Client: My target is a bacterial DUF4242 domain-containing protein: MANYVVERYLPGITPEQLVAAAGNAKRTTAEMTREGTPVRYLRSTFIPGEEKCFCLFEGLSADAVKAANERAQIPFERVVEATHVASEDLS

My starting design is an 89-residue minibinder: SKTLAELEEKKGFTKADIKKLFRIARRRLREILKKLKGGDDSVNIDDYEVELFFDPKDSTFLAFAVKDNGEAAATYINFYPGDANKPDQ

Predicted starting complex, target first:
């Protein structure tokens, strides 16, 4: 399992649409996991001034994350593997 | 963390590189947040959780600042091994 960031351009999206999309991603990934494809929606960061959203997933592969987003019908520009860098060890 | 060891051992980043990377990230994210708040010079980046993610293919880092009230900023940072020895831009 690895972490993936899904980058999206979402012009004109409303807060209600963002909440609905997040719920859909969570439900869809849970369904895929029960079906035997491990993938999990973690969280989203929306940048209003750029109308961009960065969605964090944990998944078996980039293809599994792409499939989850296609099944959920949530638009995306790209899926990139993204390894978290913890700051606490920099003292 | 395994990520710091990987950056150091396999990608050639030093601890000084990673410290500088976080300093650059915090500075740039603060400037973005300042602009979003009408040029507010009192913005304190320590009020935000700052996270970094790296793309192993590009030496590109994605940085986020996030606060409990939903304020957020993001930026991409190109950062290479040895950049700690160079002037900030």
């Amino acid at each position: 399992m690895a972490n993936y960031v899904v980058e999206r351009y979402l012009p004109g999206i409303t807060p209600e649409q963002l909440v609905a999309a997040a719920g859909n991603a969570k439900r869809t990934t849970a369904e895929m996991t029960r079906e035997g494809t491990p993938v999990r929606y973690l969280r989203s960061t929306f940048i209003p001034g750029e109308e961009k959203c960065f969605c964090l997933f944990e998944g078996l592969s980039a293809d599994a994350v792409k499939a989850a987003n296609e099944r959920a019908q949530i638009p995306f520009e790209r899926v990139v593997e993204a390894t978290h860098v913890a700051s606490e060890d920099l003292s | 963390s395994k990520t710091l060891a990987e950056l150091e051992e396999k990608k050639g980043f030093t601890k000084a590189d990673i410290k500088k990377l976080f300093r650059i990230a915090r500075r740039r994210l603060r400037e973005i947040l300042k602009k979003l708040k009408g040029g507010d010079d009192s913005v304190n980046i320590d009020d935000y959780e700052v996270e970094l993610f790296f793309d192993p293919k590009d030496s590109t880092f994605l940085a986020f600042a996030v606060k409990d009230n939903g304020e957020a900023a993001a930026t991409y940072i190109n950062f290479y091994p040895g950049d700690a020895n160079k002037p900030d831009q």

How does it sit?

Consultant: The structures and binding changes here are all computed, with no confirmation by measurement. The binder's first strand pairs with a target strand, Leu52 and Phe54 making backbone hydrogen bonds to target Val85 and Thr83. Binder Phe53 lies against target Leu56 and His84, while Glu51 forms a salt bridge with target Arg43. The binder's first two helices cover target Val85, Asp89 and Leu90, and its second and third strands meet the target's own Phe54.

Client: What does phenylalanine 61 to tryptophan do to binding?

Consultant: Nothing notable; predicted binding holds steady. The larger ring reaches from the second strand to target Val85, but binder Ser1 and Thr3 lose hydrogen bonds, perhaps offsetting that gain. The starting design remains the incumbent, our best so far.

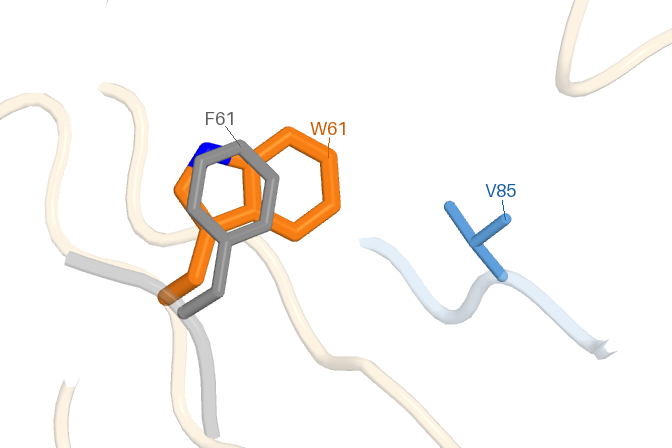
Phenylalanine 61 to tryptophan beside target Val85, with the old side chain gray, the new one orange and the target blue. Here and below, any dashes link polar atoms that lie close in one sampled model; the discussion ignores those that don't recur across predictions.

Client: What happens to binding in the phenylalanine 64 to leucine mutant?

Consultant: It is predicted to go up, making this the incumbent. On the second strand, phenylalanine touches target Thr45 and Phe54, whereas leucine keeps only Phe54. The smaller side chain may fit more comfortably, though the contacts alone don't explain the gain.

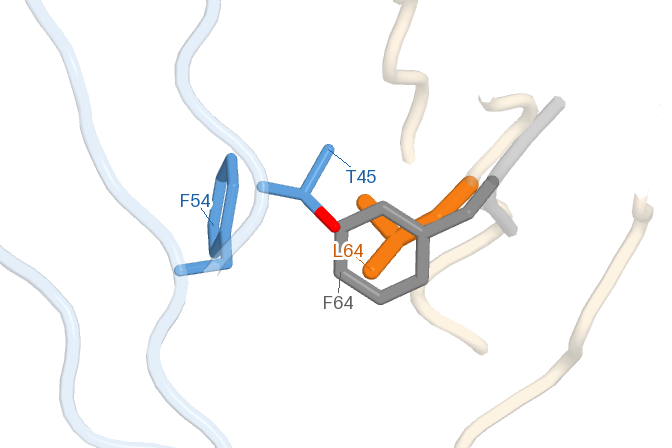
Phenylalanine 64 to leucine, with target Thr45 and Phe54.

Client: Does lysine 11 to tyrosine give the target a stronger partner than the incumbent?

Consultant: Yes, a stronger predicted partner, so it carries forward. This first-helix lysine has no lasting target contact, and tyrosine only grazes target Thr83, so the reason is unclear.

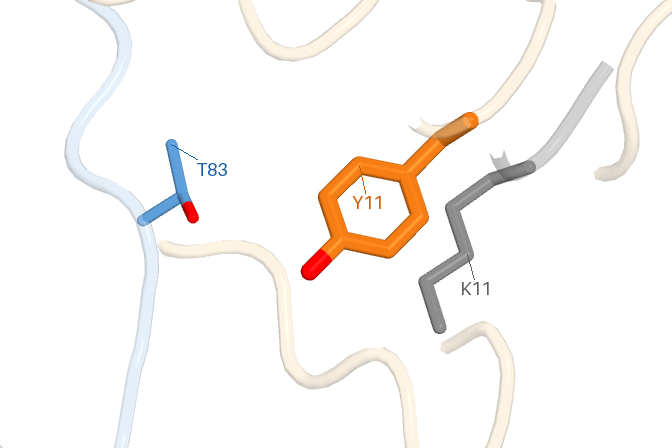
Lysine 11 to tyrosine, with target Thr83.

Client: How would you categorise isoleucine 18 to threonine, phenylalanine 53 to threonine and alanine 73 to isoleucine together?

Consultant: Strongly affinity-reducing in the predictions, with no reliable bound arrangement. In the incumbent, Ile18 meets target Leu90, Phe53 sits against target Val5, Leu56 and His84, and Ala73 brushes target Ile47. Lost hydrophobic packing is a plausible cause, but no single mutation can be blamed.

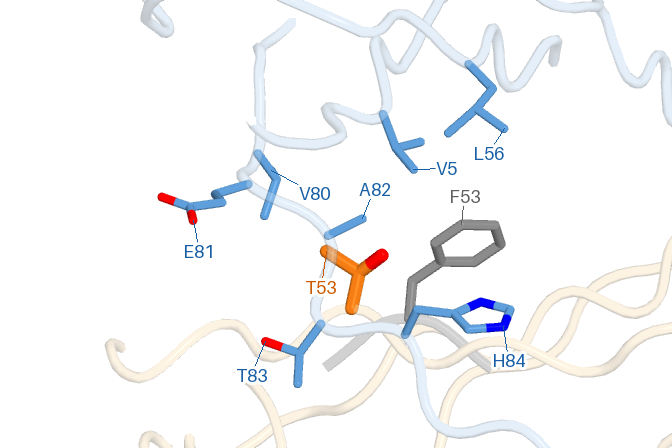
Phenylalanine 53 to threonine, with target residues including Val5, Leu56 and His84.

Client: Should the threonine 3 to alanine mutant bind worse than the incumbent?

Consultant: No, it is expected to bind better, and it takes over. Threonine hydrogen-bonds to the backbone of target His84 and rests on Val85; alanine only skims that surface. However, binder Leu4 gains target Leu90, and binder Glu6 and Leu7 gain target Thr83. A smaller residue may let the first helix settle better.

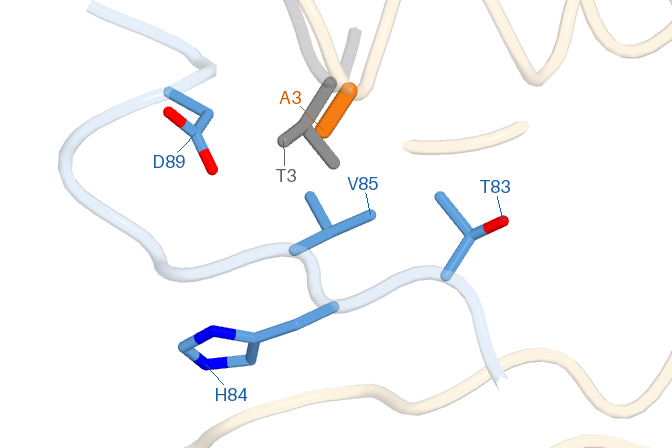
Threonine 3 to alanine, with target Thr83, His84, Val85 and Asp89.

Client: Is leucine 64 to methionine beneficial, detrimental or neutral?

Consultant: Detrimental, by prediction, so leucine stays. Both touch target Thr45 and Phe54 in this background. A backbone hydrogen bond to target Ser87 appears, but the binder's helices lose some packing on target Thr83 and Leu90. Compact, branched leucine may suit this spot better than either a flexible chain or a ring.

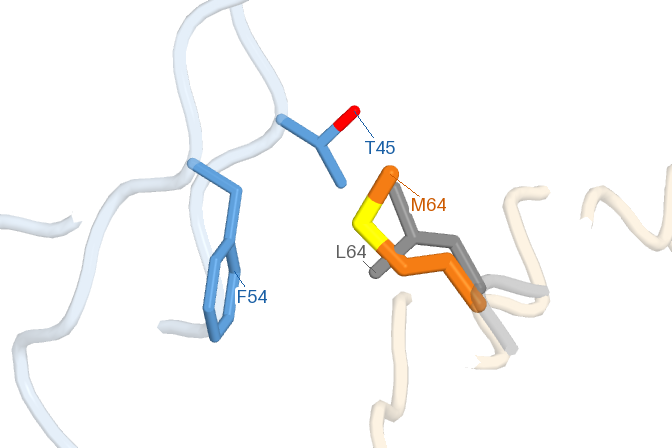
Leucine 64 to methionine, with target Thr45 and Phe54.

Client: What does leucine 4 to proline do to binding?

Consultant: It weakens predicted binding. Leucine lies against target Asp89 and Leu90, while proline keeps only Asp89, and binder Ser1 loses its packing there. Lacking a backbone amide hydrogen, proline may also disturb the first helix.

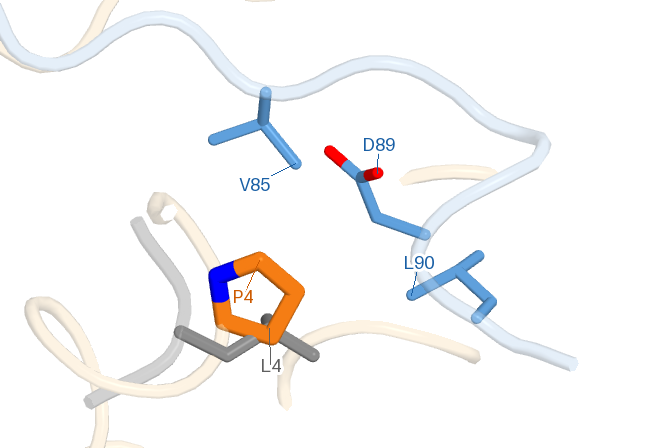
Leucine 4 to proline, with target Val85, Asp89 and Leu90.

Client: What happens in the glutamate 51 to glutamine mutant?

Consultant: Binding likely goes down, the predictions say. Glutamine hydrogen-bonds to target Arg43 and His84, but cannot keep glutamate's salt bridge with Arg43. Since the two are similar in shape, the negative charge seems to matter.

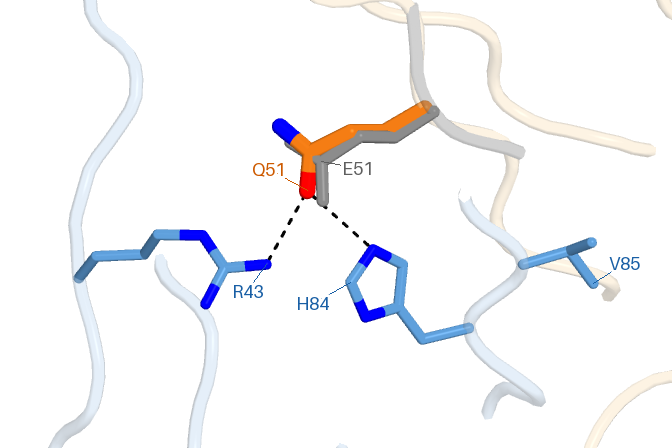
Glutamate 51 to glutamine, with target Arg43, His84 and Val85.

Client: Do glutamate 6 to proline and leucine 62 to isoleucine together make a stronger partner?

Consultant: No, a weaker one, as modelled. Proline still touches target Thr83 but loses glutamate's hydrogen bond to it. On the second strand, isoleucine keeps target Phe54 and adds Val5. Strain from proline in the helix could outweigh that, though the two effects aren't separated.

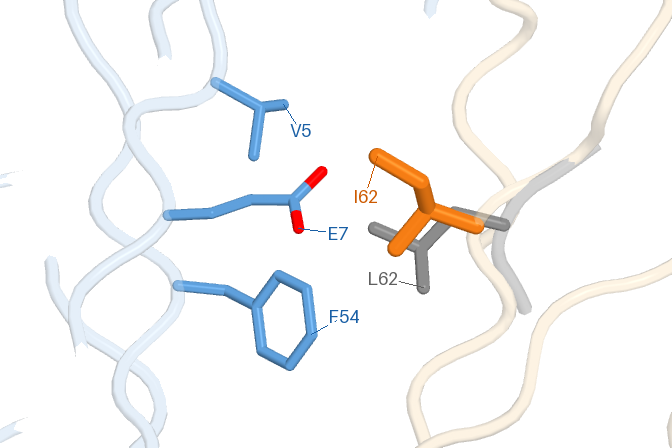
Leucine 62 to isoleucine, with target Val5, Glu7 and Phe54.

Client: Categorise the combination of leucine 4 to proline, leucine 7 to lysine and glutamate 51 to alanine.

Consultant: Sharply affinity-reducing by prediction, and the binder cannot be placed with confidence. The incumbent's Leu4 meets target Asp89 and Leu90, its Leu7 meets target Thr83 and Val85, and its Glu51 pairs with target Arg43. Disturbing both helix packing and the salt bridge probably costs too much.

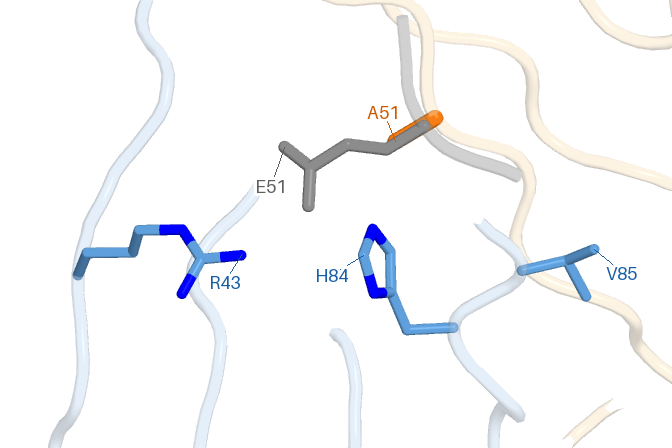
Glutamate 51 to alanine, with target Arg43, His84 and Val85.

Client: Should the alanine 3 to tyrosine mutant bind worse?

Consultant: Yes, it is predicted to be far worse. Where alanine makes only glancing contact, tyrosine presses on target Thr83 and His84 and hydrogen-bonds to target Asn3, while binder Ser1 loses target Asp89. Since alanine also beats threonine, this position seems to reward smallness over added contacts.

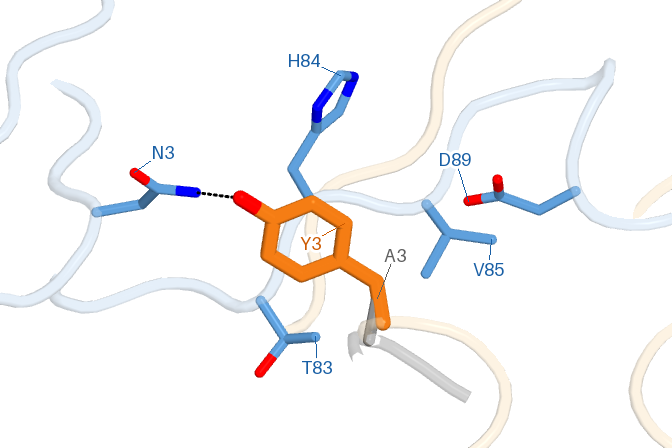
Alanine 3 to tyrosine, with target residues including Asn3, Thr83 and His84.

Client: Which label fits leucine 52 to lysine: beneficial, detrimental or neutral?

Consultant: Detrimental to computed binding. The backbone hydrogen bond with target Val85 survives, and lysine even leans on that residue, but packing elsewhere on target Leu90, Thr83 and Thr45 is reduced. A charge may be unwelcome beside this hydrophobic patch.

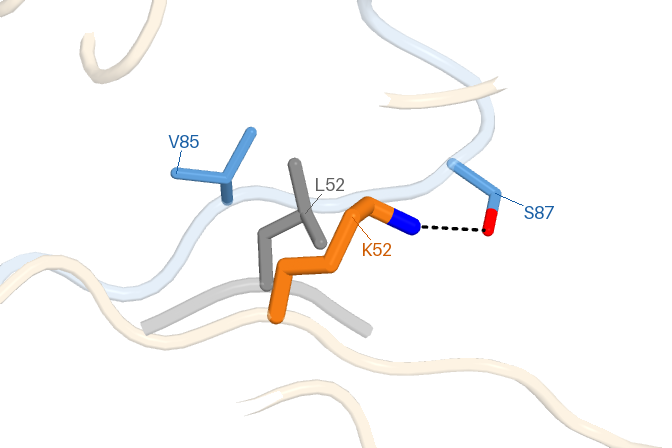
Leucine 52 to lysine, with target Val85 and Ser87.

Client: What does glutamate 6 to lysine do?

Consultant: Predicted binding holds steady, and the incumbent stays. Glutamate hydrogen-bonds to target Thr83, which lysine hardly reaches, so that bond appears dispensable.

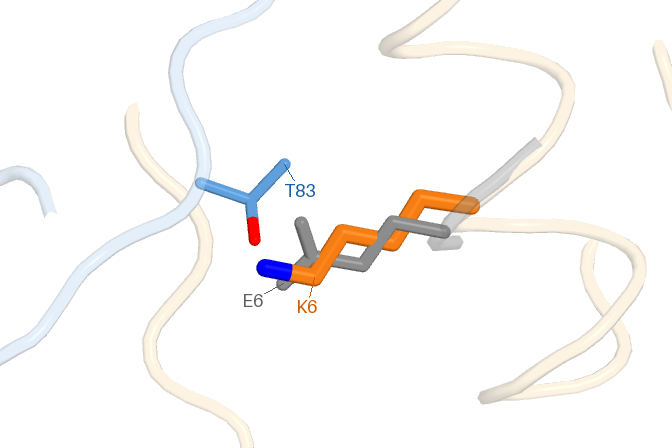
Glutamate 6 to lysine, with target Thr83.

Client: What happens with glutamate 6 to leucine, glutamate 51 to proline and alanine 74 to leucine?

Consultant: Binding is expected to fall steeply, and no dependable complex emerges. The replacements cannot make Glu6's hydrogen bond to target Thr83 or Glu51's salt bridge. Proline may also distort the first strand, and leucine may crowd target Thr45, Phe46 and Ile47, which binder Ala74 just brushes. Each mutation's share is unknown.

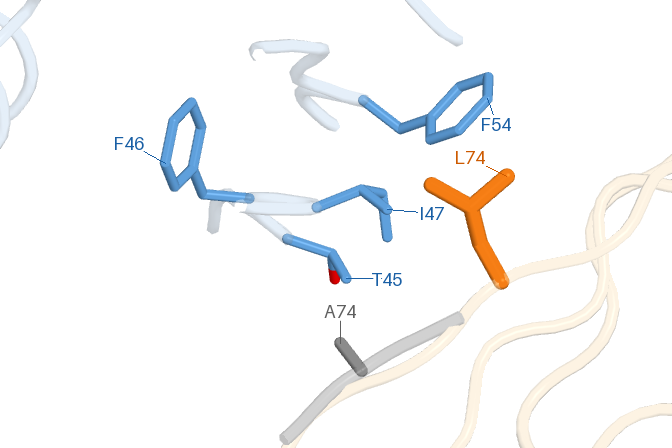
Alanine 74 to leucine, with the mutant laid onto the incumbent's pose beside target Thr45, Phe46, Ile47 and Phe54.

Client: Do leucine 52 to phenylalanine and aspartate 58 to glutamate give a stronger partner?

Consultant: Yes, stronger as modelled, and this becomes the incumbent. Phenylalanine keeps the backbone bond and adds packing on target Val85 and Leu90, while loop residue 58 loses its salt bridge with target Arg78. Binder Glu49 gains a hydrogen bond to target Ser87, though the first helix sheds contacts. The new packing may help, but neither mutation is isolated.

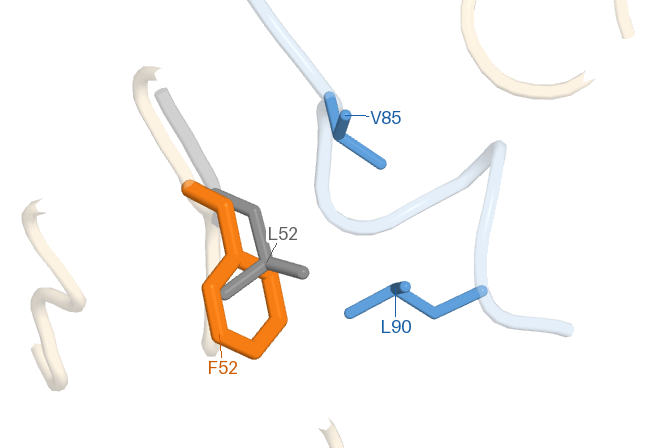
Leucine 52 to phenylalanine, with target Val85 and Leu90.

Client: How would you categorise phenylalanine 53 to histidine?

Consultant: Strongly affinity-reducing, by prediction. Both rings touch target Val5, Leu56 and His84, but histidine is more polar and probably a poor match for the valine and leucine. Binder Glu51 also loses its hydrogen bond to target His84.

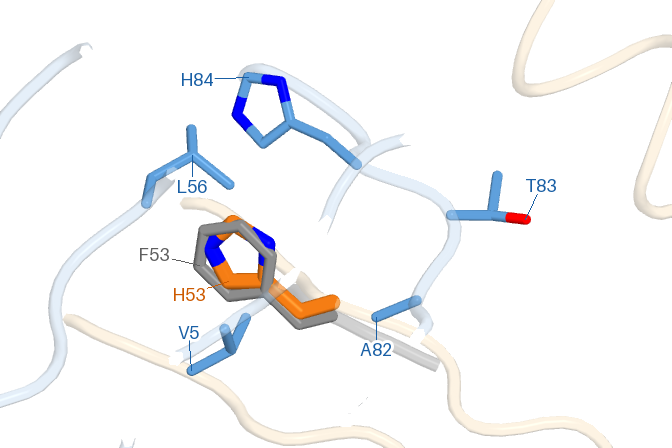
Phenylalanine 53 to histidine, with target residues including Val5, Leu56 and His84.

Client: Should glutamate 51 to alanine, on its own, bind worse than the incumbent?

Consultant: Yes, far worse in the predictions. Alanine loses both the salt bridge with target Arg43 and the hydrogen bond to His84. Glutamine keeps polar contacts and costs less, albeit in an earlier background, suggesting that charge and hydrogen bonding both contribute.

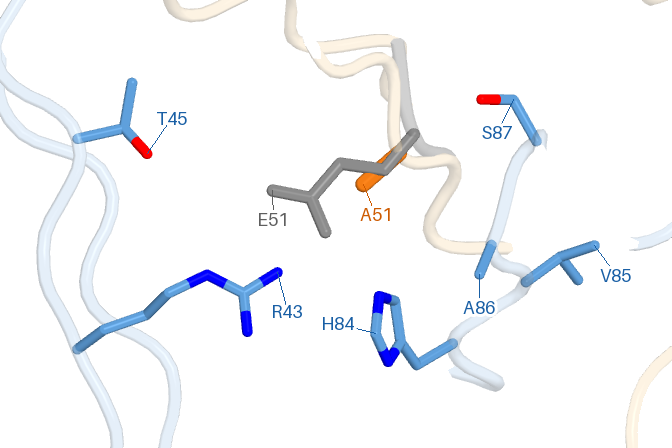
Glutamate 51 to alanine, with target residues including Arg43, His84 and Ala86.

Client: Choose one label for glutamate 51 to aspartate, phenylalanine 52 to leucine and phenylalanine 61 to tryptophan together.

Consultant: Beneficial to predicted binding, so all three are kept. Aspartate preserves the links to target Arg43 and His84. Leucine keeps the backbone bond but gives up phenylalanine's packing on target Val85 and Leu90, while tryptophan newly reaches Val85, and binder Leu4 and Ile18 pick up Leu90. Tryptophan alone is neutral in the starting design, so the gain may depend on context.

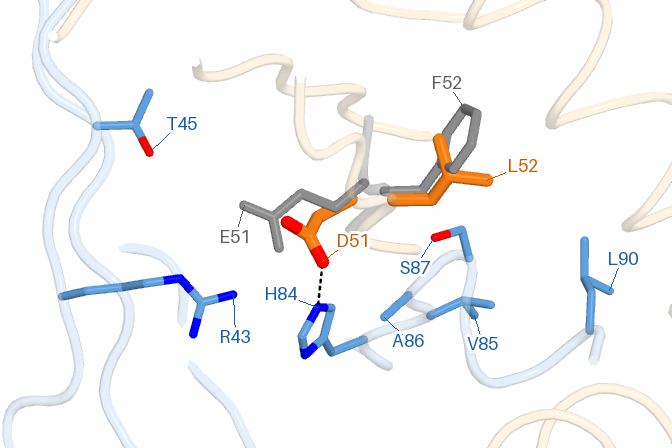
Glutamate 51 to aspartate and phenylalanine 52 to leucine, with target residues including Arg43, His84, Val85 and Leu90.

Client: Which design is best overall?

Consultant: That mutant, which is predicted to bind far better than the start. It differs by carrying Ala3, Tyr11, Asp51, Glu58, Trp61 and Leu64.

Its sequence is: SKALAELEEKYGFTKADIKKLFRIARRRLREILKKLKGGDDSVNIDDYEVDLFFDPKESTWLALAVKDNGEAAATYINFYPGDANKPDQ

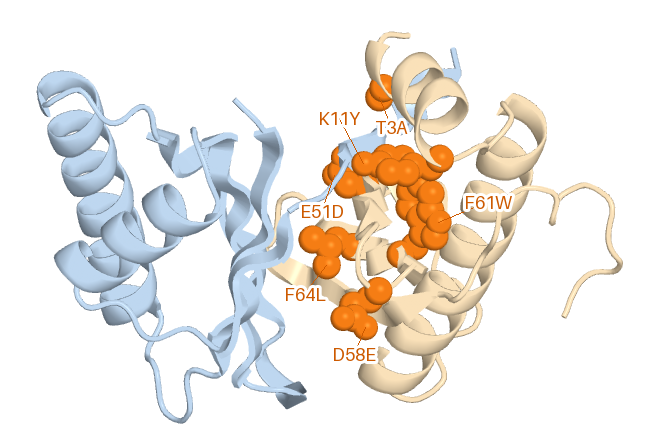
The final complex, with the target pale blue, the binder pale orange and side chains that differ from the start as orange spheres.

Client: What does this target want from a binder?

Consultant: The predictions favor a strand whose residues 52 and 54 pair through their backbones with target Val85 and Thr83. Along it, they favor an acid at 51 for target Arg43 and His84, a hydrophobic residue at 52, and phenylalanine at 53 against target Val5 and Leu56. Around that core, they prefer a small residue at 3, leucine at 64 against target Phe54, and hydrophobic cover for target Val85 and Leu90, supplied here by binder Leu4, Ile18, Phe22 and Trp61. Tyrosine at 11 also helps, for unclear reasons. They disfavor bulk at 3, proline in the first helix, loss of the charge at 51, lysine at 52 and a polar side chain at 53.